# What a Gls24-family surface asks of a helical binder

A greasy strip flanked by charge is hard to satisfy. The binder must bury leucines, alanines and a tryptophan without stranding the arginines and acids beside them. Here the target is an Asp23/Gls24 family envelope stress response protein from Ruania, and the binder is an 86-residue minibinder with four helices. All structures and effects below are computed from modelled interfaces; none is measured in an experiment.

Each step poses changes to the working design, the best version so far. Try to answer before reading on.

Target sequence: MEMRPEELEPPSDLLARAAGELRQLTDDGWVRAERGVLDRVARALRAAPQVRGRHDGGTFLLAGTVLSARVAAEVDRVPGARAFSVHVSTDDGDWLDGVTVALSVAYGTQISAVSAEARRVAAATATAALGVRVTTDQVVVDVVVEDVHLEDGPAE

Starting binder: SNKEEAKVIYKYIEKLLKEYFSKDEAKSFSIIAKSFLKVLEKDKITDKTIKKLDKIMEKVKELTNERTTRFLRKLLEMLIEYFRNR

Folding the sequences together gives this model.
Amino acid sequence: MEMRPEELEPPSDLLARAAGELRQLTDDGWVRAERGVLDRVARALRAAPQVRGRHDGGTFLLAGTVLSARVAAEVDRVPGARAFSVHVSTDDGDWLDGVTVALSVAYGTQISAVSAEARRVAAATATAALGVRVTTDQVVVDVVVEDVHLEDGPAE
Amino acid sequence: SNKEEAKVIYKYIEKLLKEYFSKDEAKSFSIIAKSFLKVLEKDKITDKTIKKLDKIMEKVKELTNERTTRFLRKLLEMLIEYFRNR
């Protein structure tokens, strides 16, 4: 990330430097990485359901990727929590069926309190985005502990 | 909107690139992917849009090897198809 705010380089210079740096990839690492990235991008683009919302003039469809990102952003604002992933599901009419938040929490955090707040925030965010009521009953929070390798805790 | 959706897709692609490539490689690929998505974030894909993307790919082809160009072309084609079908 080397873009400077006060003066942007011409797009061609930035592109040229980026492309030049990529010449050095090895063949073995390449095959694995290319397949991995392309397969997962393709899957994500196909699996993003549209979600139906309501406004004063009728209904609309919101990309599931956008809804998930908005929920993740607001959950990330909850002290002690980060959204590891957010997935949305829909029924046959494209209405929201549920939101699943995989929540990463810091060690020593009151997990039940942080989870309850994340659930409330996710429901409120989805309600605002879709213009239909989304209750906390429609939100599942799964706590993921893998980011809790504390450097300053009991290891002292 | 296309801008918000392009931002979300870019962040996901950036995450994947960091998983599969070194830090320097992922940074370089991310710059190029961001260039694609800046062009694709417009409300409608036109012949002008495709011409801009072709210019980006011609520059990539001039500056790097065939396998990198092929990977980026495949990625770009998936993104074009996605934004056309919205």

## Step 1: E25R

Does the E25R variant show enhanced affinity over the working design?

Prediction: No, comparable affinity is expected, so E25 stays. This helix 2 residue rests against the target's L25. R25 keeps that contact and adds a side-chain hydrogen bond to the backbone of target Q24. The extra polar contact probably adds little because the main nonpolar one is unchanged.

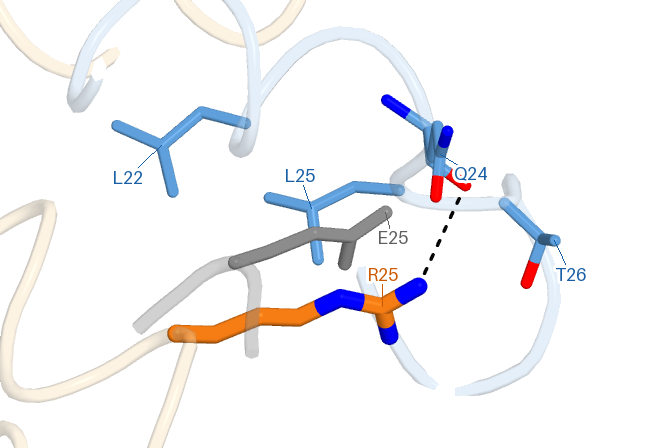
Close-up of E25R, with the old side chain in gray, the new one in orange and target residues, including L22, Q24 and L25, in blue. Dashes in these pictures mark polar contacts in a single prediction; some don't hold up in repeat predictions, and the text doesn't count them.

## Step 2: F29Y/L63I/R67Q

Is F29Y/L63I/R67Q expected to increase the affinity of the binder for the target?

Prediction: No; no change is expected, and the working design stands. On helix 2, F29 sits among target L22, L25 and W30; Y29 keeps L22 and hydrogen-bonds to W30 and E34. On helix 3, I63 preserves L63's contacts with target A16 and A19. On helix 4, Q67 gives up R67's salt bridge with target D27 for a hydrogen bond to E34. New polar contacts may offset the lost ones, though the set cannot be separated.

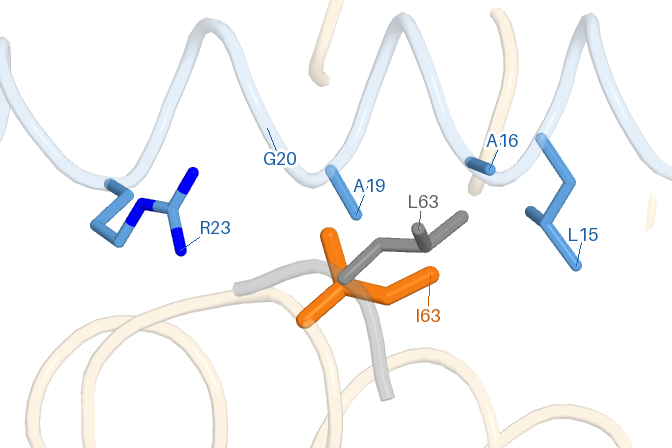
Close-up of L63I beside target residues A16, A19 and R23.

## Step 3: E19R

Report the expected binding outcome of E19R relative to the working design.

Prediction: Likely comparable, so E19 remains. This helix 1 glutamate forms a salt bridge with target R40, and R19 instead places like charge near it. Charge alone would suggest a loss. A new hydrogen bond from the binder's Y20 to R40 may compensate.

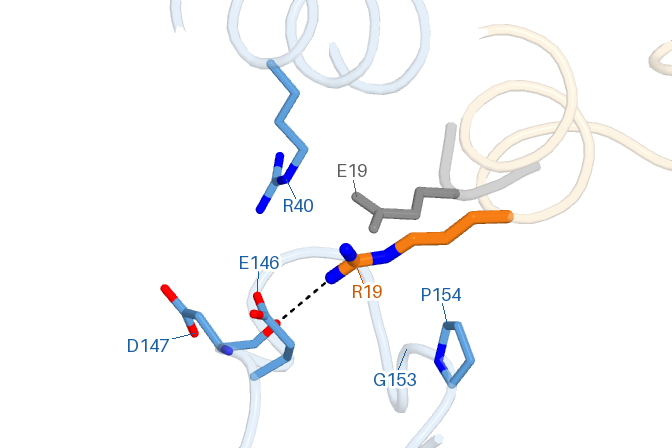
Close-up of E19R, drawn with target residues R40, E146 and D147.

## Step 4: E5Q/F21L/F29Y

Relative to the working design, is the E5Q/F21L/F29Y variant a tighter or a looser binder of the target?

Prediction: Neither; the modelled affinity matches, and none of the three is adopted. Helix 1's Q5 shifts from target V66 to A63. In the loop after that helix, L21 loses F21's contact with W30 and only grazes A33. Y29 still meets L22, L25 and W30, which fits the aromatic ring being the useful part of this side chain.

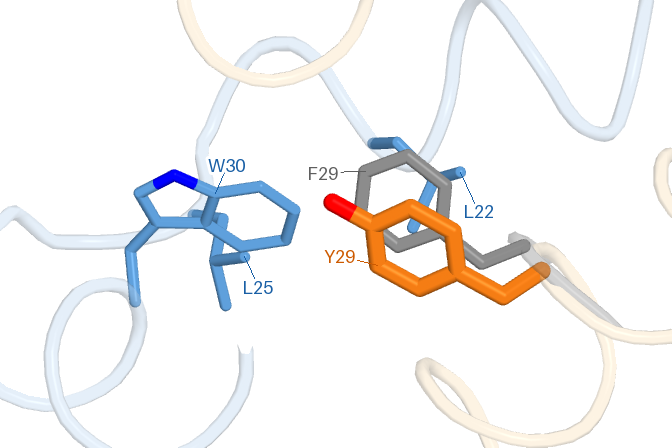
Close-up of F29Y among target residues L22, L25 and W30.

## Step 5: E4N

With E4N, is binding to the target tightened or loosened?

Prediction: Seemingly neither, so E4 stays. Near the start of helix 1, E4 touches target V66 and forms a salt bridge with R70. The shorter, neutral N4 has no lasting contact. Elsewhere, the binder's K15 gains a side-chain hydrogen bond to the backbone of target A83, and Y20 gains one to R40; these may cover the loss.

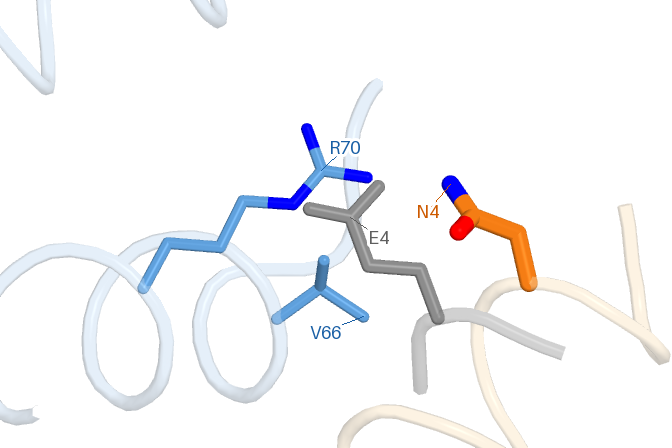
Close-up of E4N, with target residues V66 and R70.

## Step 6: L16F

Is the L16F variant a stronger binder than the working design?

Prediction: No, equivalent strength is expected, and L16 is retained. From helix 1, L16 lies against target R40. The larger F16 also reaches V41 and A44. However, the binder's Y20 loses its contact with R40, and L63's backbone loses its hydrogen bond to R23. The added nonpolar contact is perhaps cancelled by those losses.

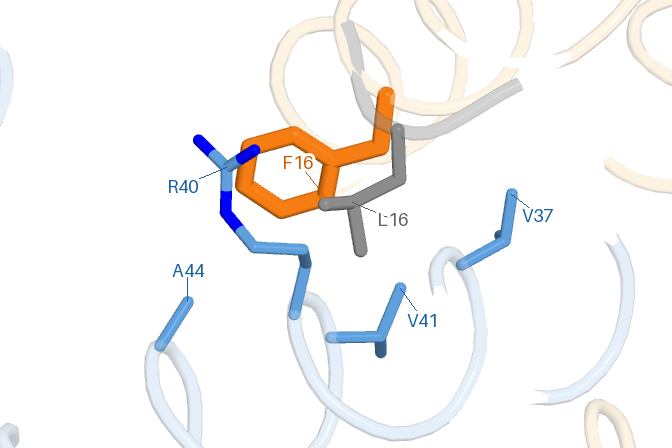
Close-up of L16F near target residues V37, R40, V41 and A44.

## Step 7: E4D/K59S/Y82F

Does the E4D/K59S/Y82F variant show enhanced affinity over the working design?

Prediction: No, comparable affinity is expected, and the changes are dropped. D4, on helix 1, loses E4's contacts with target V66 and R70. S59, on helix 3, loses K59's contacts with L15 and A16; both new side chains are shorter. F82, on helix 4, still meets L45, so the tyrosine hydroxyl seems dispensable there. The contacts do not explain why the other losses cost so little.

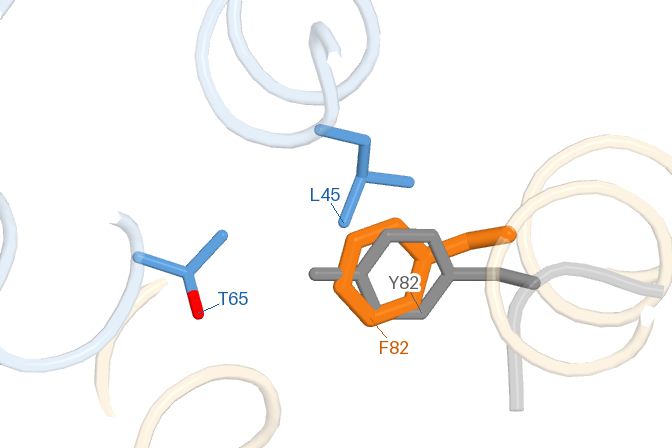
Close-up of Y82F beside target residues L45 and T65.

## Step 8: F21V/S28V/K59E

Is F21V/S28V/K59E expected to increase the affinity of the binder for the target?

Prediction: No; a decrease is expected, and the working design is unchanged. V21 has only light contact with target W30 and A33. V28, on helix 2, still touches A18 and L22 but cannot make S28's hydrogen bond to E21. E59 meets S12 and L15 only weakly. The shared loss of contact is a plausible cause, but no single change can be blamed.

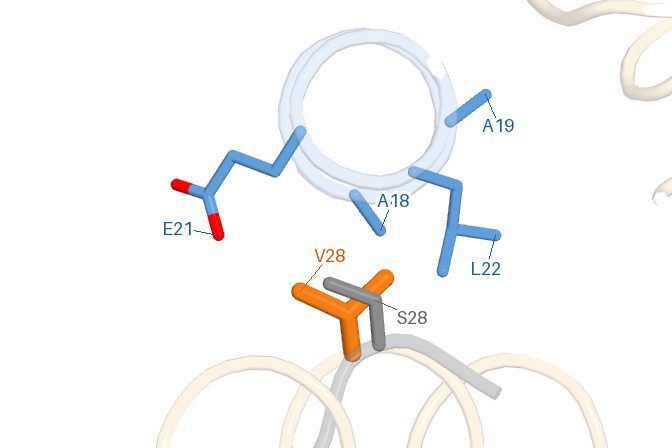
Close-up of S28V with target residues A18, E21 and L22.

## Step 9: Y20E/L63Y/M78V

Report the expected binding outcome of Y20E/L63Y/M78V relative to the working design.

Prediction: Likely improved, so all three changes are carried forward. At the end of helix 1, Y20 touches target A33, G36, V37 and R40; E20 keeps only G36 and V37. Y63 retains L63's contacts with A16 and A19 and its backbone hydrogen bond to R23. On helix 4, V78 meets V41 and A42 where M78 met L38 and A42. The binder's I13 and L16 also gain contact with V41 and V37. An acid near target arginines may help, but the three changes are not separated.

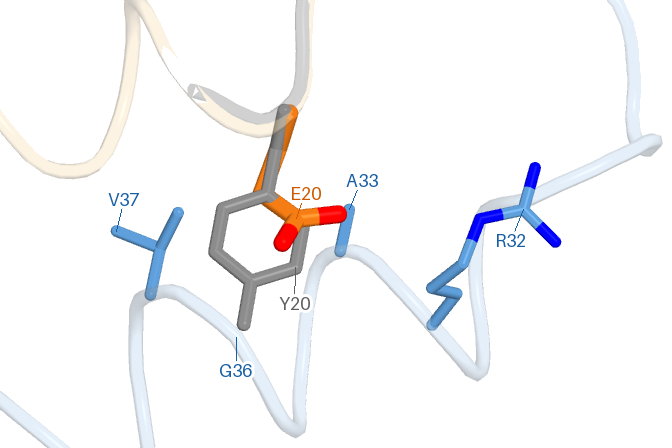
Close-up of Y20E, with the old binder laid onto the new pose, near target residues R32, A33, G36 and V37.

## Step 10: T68A

Relative to the working design, is the T68A variant a tighter or a looser binder of the target?

Prediction: Tighter, so A68 joins the working design. On helix 4, T68 rests on target L22, while A68 sits against W30. The backbone of the binder's E20 also gains a hydrogen bond to R32. Removing a hydroxyl from a nonpolar setting is a likely benefit, and here the change stands alone.

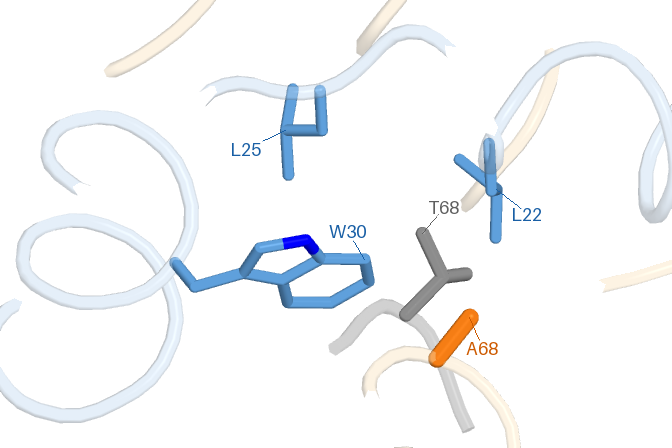
Close-up of T68A near target residues L22, L25 and W30.

## Step 11: E25R, on the updated design

With E25R, is binding to the target tightened or loosened?

Prediction: Loosened, by the look of the model, so E25 stays. R25 touches target L25 and W30, one more residue than E25 does. Meanwhile, E20's backbone loses its hydrogen bond to R32, and F21 loses G29 and R32. The loss of that hydrogen bond may explain why a change that was neutral earlier is unfavorable in this background.

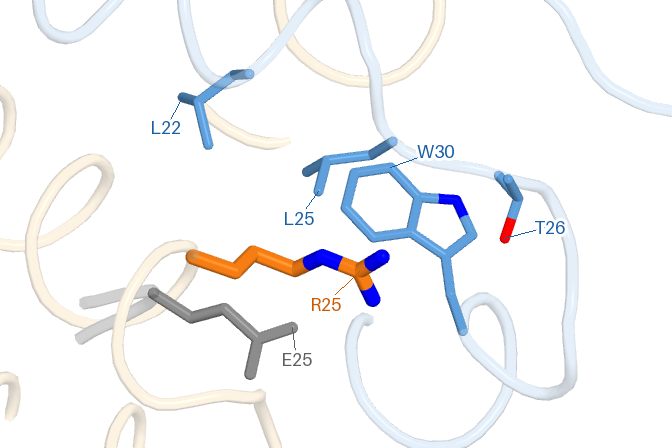
Close-up of E25R with target residues L22, L25 and W30.

## Step 12: F21T

Is the F21T variant a stronger binder than the working design?

Prediction: No, equivalent strength is expected, and F21 remains. In the loop, F21 touches target L25, G29, R32 and A33; the small T21 just brushes A33. The neighboring E20 gains a salt bridge with R40, which may offset the lost ring, although K74 on helix 4 loses its salt bridge with E34.

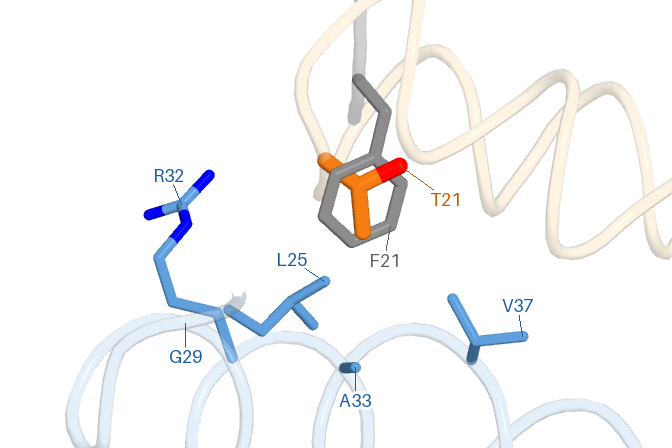
Close-up of F21T near target residues L25, G29, R32 and A33.

## Step 13: Y10F/E25R/V78L

Does the Y10F/E25R/V78L variant show enhanced affinity over the working design?

Prediction: No, diminished affinity is expected, and the set is rejected. Residue 10, on helix 1, has no lasting target contact as tyrosine or phenylalanine. R25 touches target L22 and L25. L78 reaches L38 and V41 as well as A42, so added contact does not bring a predicted gain. E25R alone is also unfavorable in this background and may contribute, but the set does not isolate it.

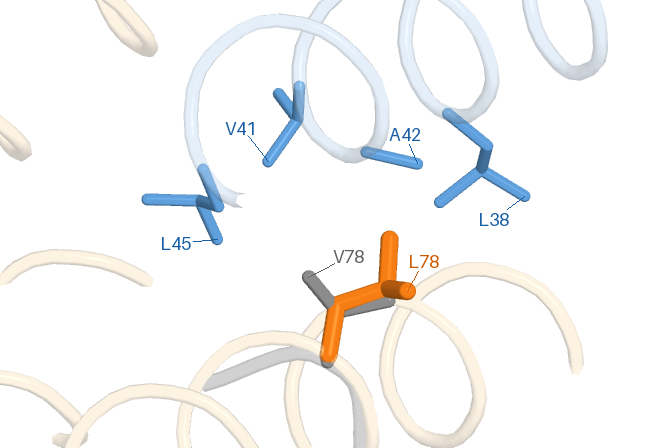
Close-up of V78L beside target residues L38, V41 and A42.

## Step 14: F29H/Y63F/R67H

Is F29H/Y63F/R67H expected to increase the affinity of the binder for the target?

Prediction: No; a large decrease is expected, and the working design holds. F29 lies among target L22, L25 and W30, Y63 touches A16, and R67 pairs with D27 beside W30. With the changes, the model finds no dependable placement, so new contacts cannot be read. The more polar histidine may suit F29's greasy pocket poorly, but the three changes are inseparable.

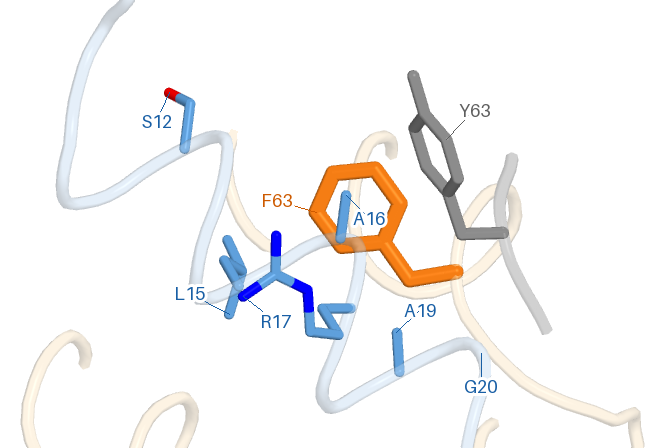
Close-up of Y63F, with the variant laid onto the earlier design's pose, near target residues L15, A16 and A19.

## Step 15: E5Y/Y12V/E20L

Report the expected binding outcome of E5Y/Y12V/E20L relative to the working design.

Prediction: Likely impaired, so nothing is carried forward. All three residues are on helix 1. Y5 adds target V66 to E5's contact with A63. V12 loses Y12's contact with A44 and touches V41 only lightly. L20 keeps the backbone hydrogen bond to R32 and the contact with G36, but removes a negative charge near arginines. That lost charge is one possible cause, not an isolated one.

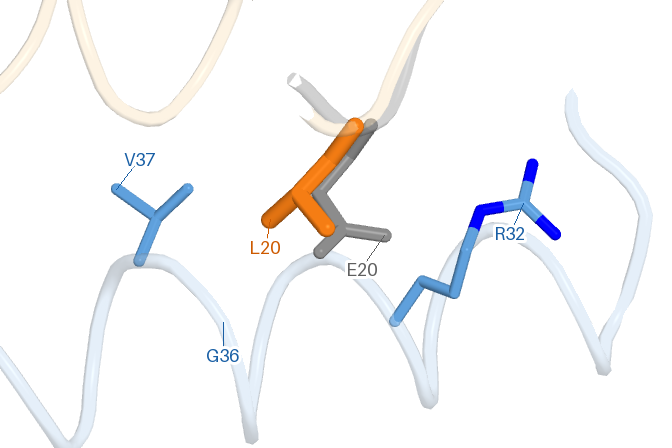
Close-up of E20L with target residues R32, G36 and V37.

## Step 16: K15Y/S28H/F71W

Relative to the working design, is the K15Y/S28H/F71W variant a tighter or a looser binder of the target?

Prediction: Much looser, so the working design stays. On helix 1, K15 forms a salt bridge with target D76 and a side-chain hydrogen bond to the backbone of A83. S28 hydrogen-bonds to E21, and F71 on helix 4 touches W30, A33, E34 and L38. The variant has no trustworthy modelled placement. Y15 cannot replace lysine's positive charge, a likely cost, but the blame cannot be divided.

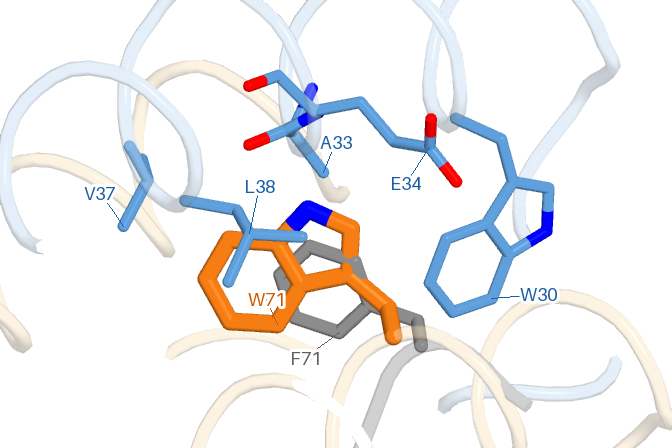
Close-up of F71W, with the variant laid onto the earlier design's pose, near target residues W30, A33, E34 and L38.

## Step 17: F29L/Y63L/A68T

With F29L/Y63L/A68T, is binding to the target tightened or loosened?

Prediction: Loosened, by the look of the model, and the changes are set aside. L29 keeps target L22 but loses L25 and W30. L63 touches A16 and A19 and regains a backbone hydrogen bond to R23. T68 moves from W30 back to L22. Restoring the hydroxyl at 68 probably hurts, in line with T68A on its own, but the lost ring at 29 may also matter.

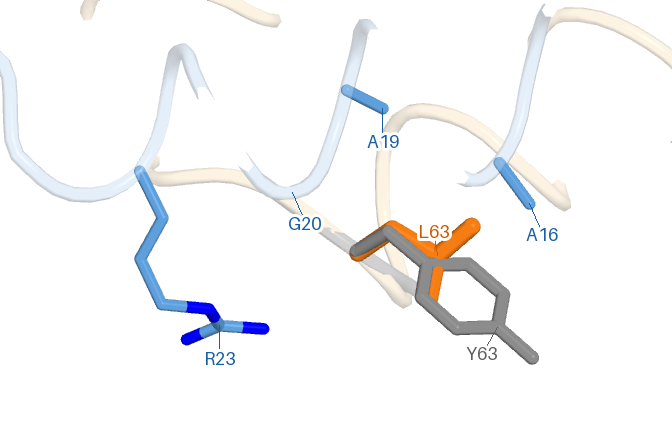
Close-up of Y63L near target residues A16, A19 and R23.

## Step 18: Y12L/N65D

Is the Y12L/N65D variant a stronger binder than the working design?

Prediction: Yes, stronger binding is expected, and both changes are carried forward. On helix 1, L12 keeps Y12's contact with target V41 but loses A44. In the loop before helix 4, D65 comes only lightly near R23, which N65 touches more firmly. The binder's A68 also gains L22. Opposite charge near R23 may help, but the contacts do not clearly explain the gain or separate the two changes.

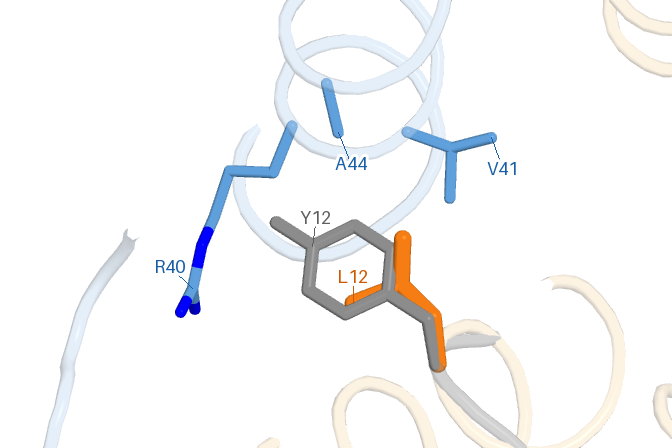
Close-up of Y12L beside target residues R40, V41 and A44.

## The design that results

The best design combines Y12L, Y20E, L63Y, N65D, T68A and M78V, and its predicted binding is far better than the starting binder's.

Final binder: SNKEEAKVIYKLIEKLLKEEFSKDEAKSFSIIAKSFLKVLEKDKITDKTIKKLDKIMEKVKEYTDERATRFLRKLLEVLIEYFRNR

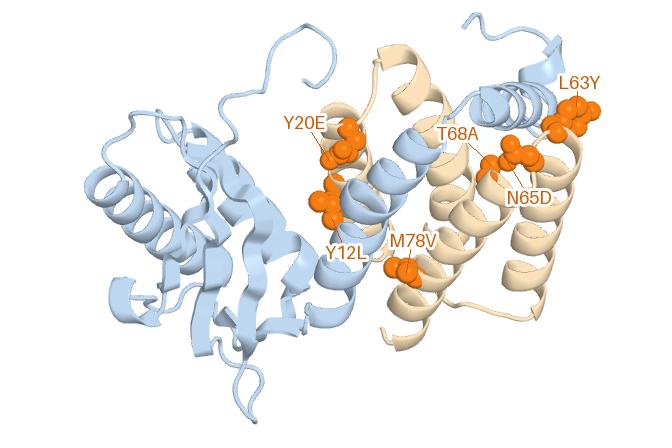
The whole final complex, with the target in pale blue, the binder in pale orange and the side chains that differ from the start as orange spheres.

## What this target wants from a binder

The predictions favor a nonpolar core with charge at chosen points. In the final model, I31, I32, I56 and V60 of the binder cover the target's L14, L15, A18 and A19, while V8 and I9 meet T65, V66, A69 and L45. None of these six is varied, so their importance is inferred from contacts alone.

Around target W30, the favored partners are F29, F71 and a small A68. Tyrosine at 29 appears tolerable in the starting background, whereas leucine and histidine occur only in losing sets. Alanine at 68 has the clearest support: it helps alone, and threonine returns in a set that loses. Tryptophan at 71 is a risk, though untested alone.

For charge, the final model pairs K15 with target D76, and R67 and K74 with E34. Glutamate at 20 and aspartate at 65 suit an arginine-rich edge, but both arrive with other changes. Not every salt bridge matters equally: E4N and E19R are each predicted neutral.

Some positions are forgiving. L16F is neutral, as is F21T in the improved background. At 12, leucine belongs to a winning pair and valine to a losing set, so a longer aliphatic side chain may be safer. At 78, valine is part of a gain and leucine part of a loss.

What to avoid, on these predictions, is arginine at 25 once E20 and A68 are present, and polar replacements at greasy contacts. Counting contacts is also a poor guide: some changes add them without any predicted benefit, and others lose them at no predicted cost.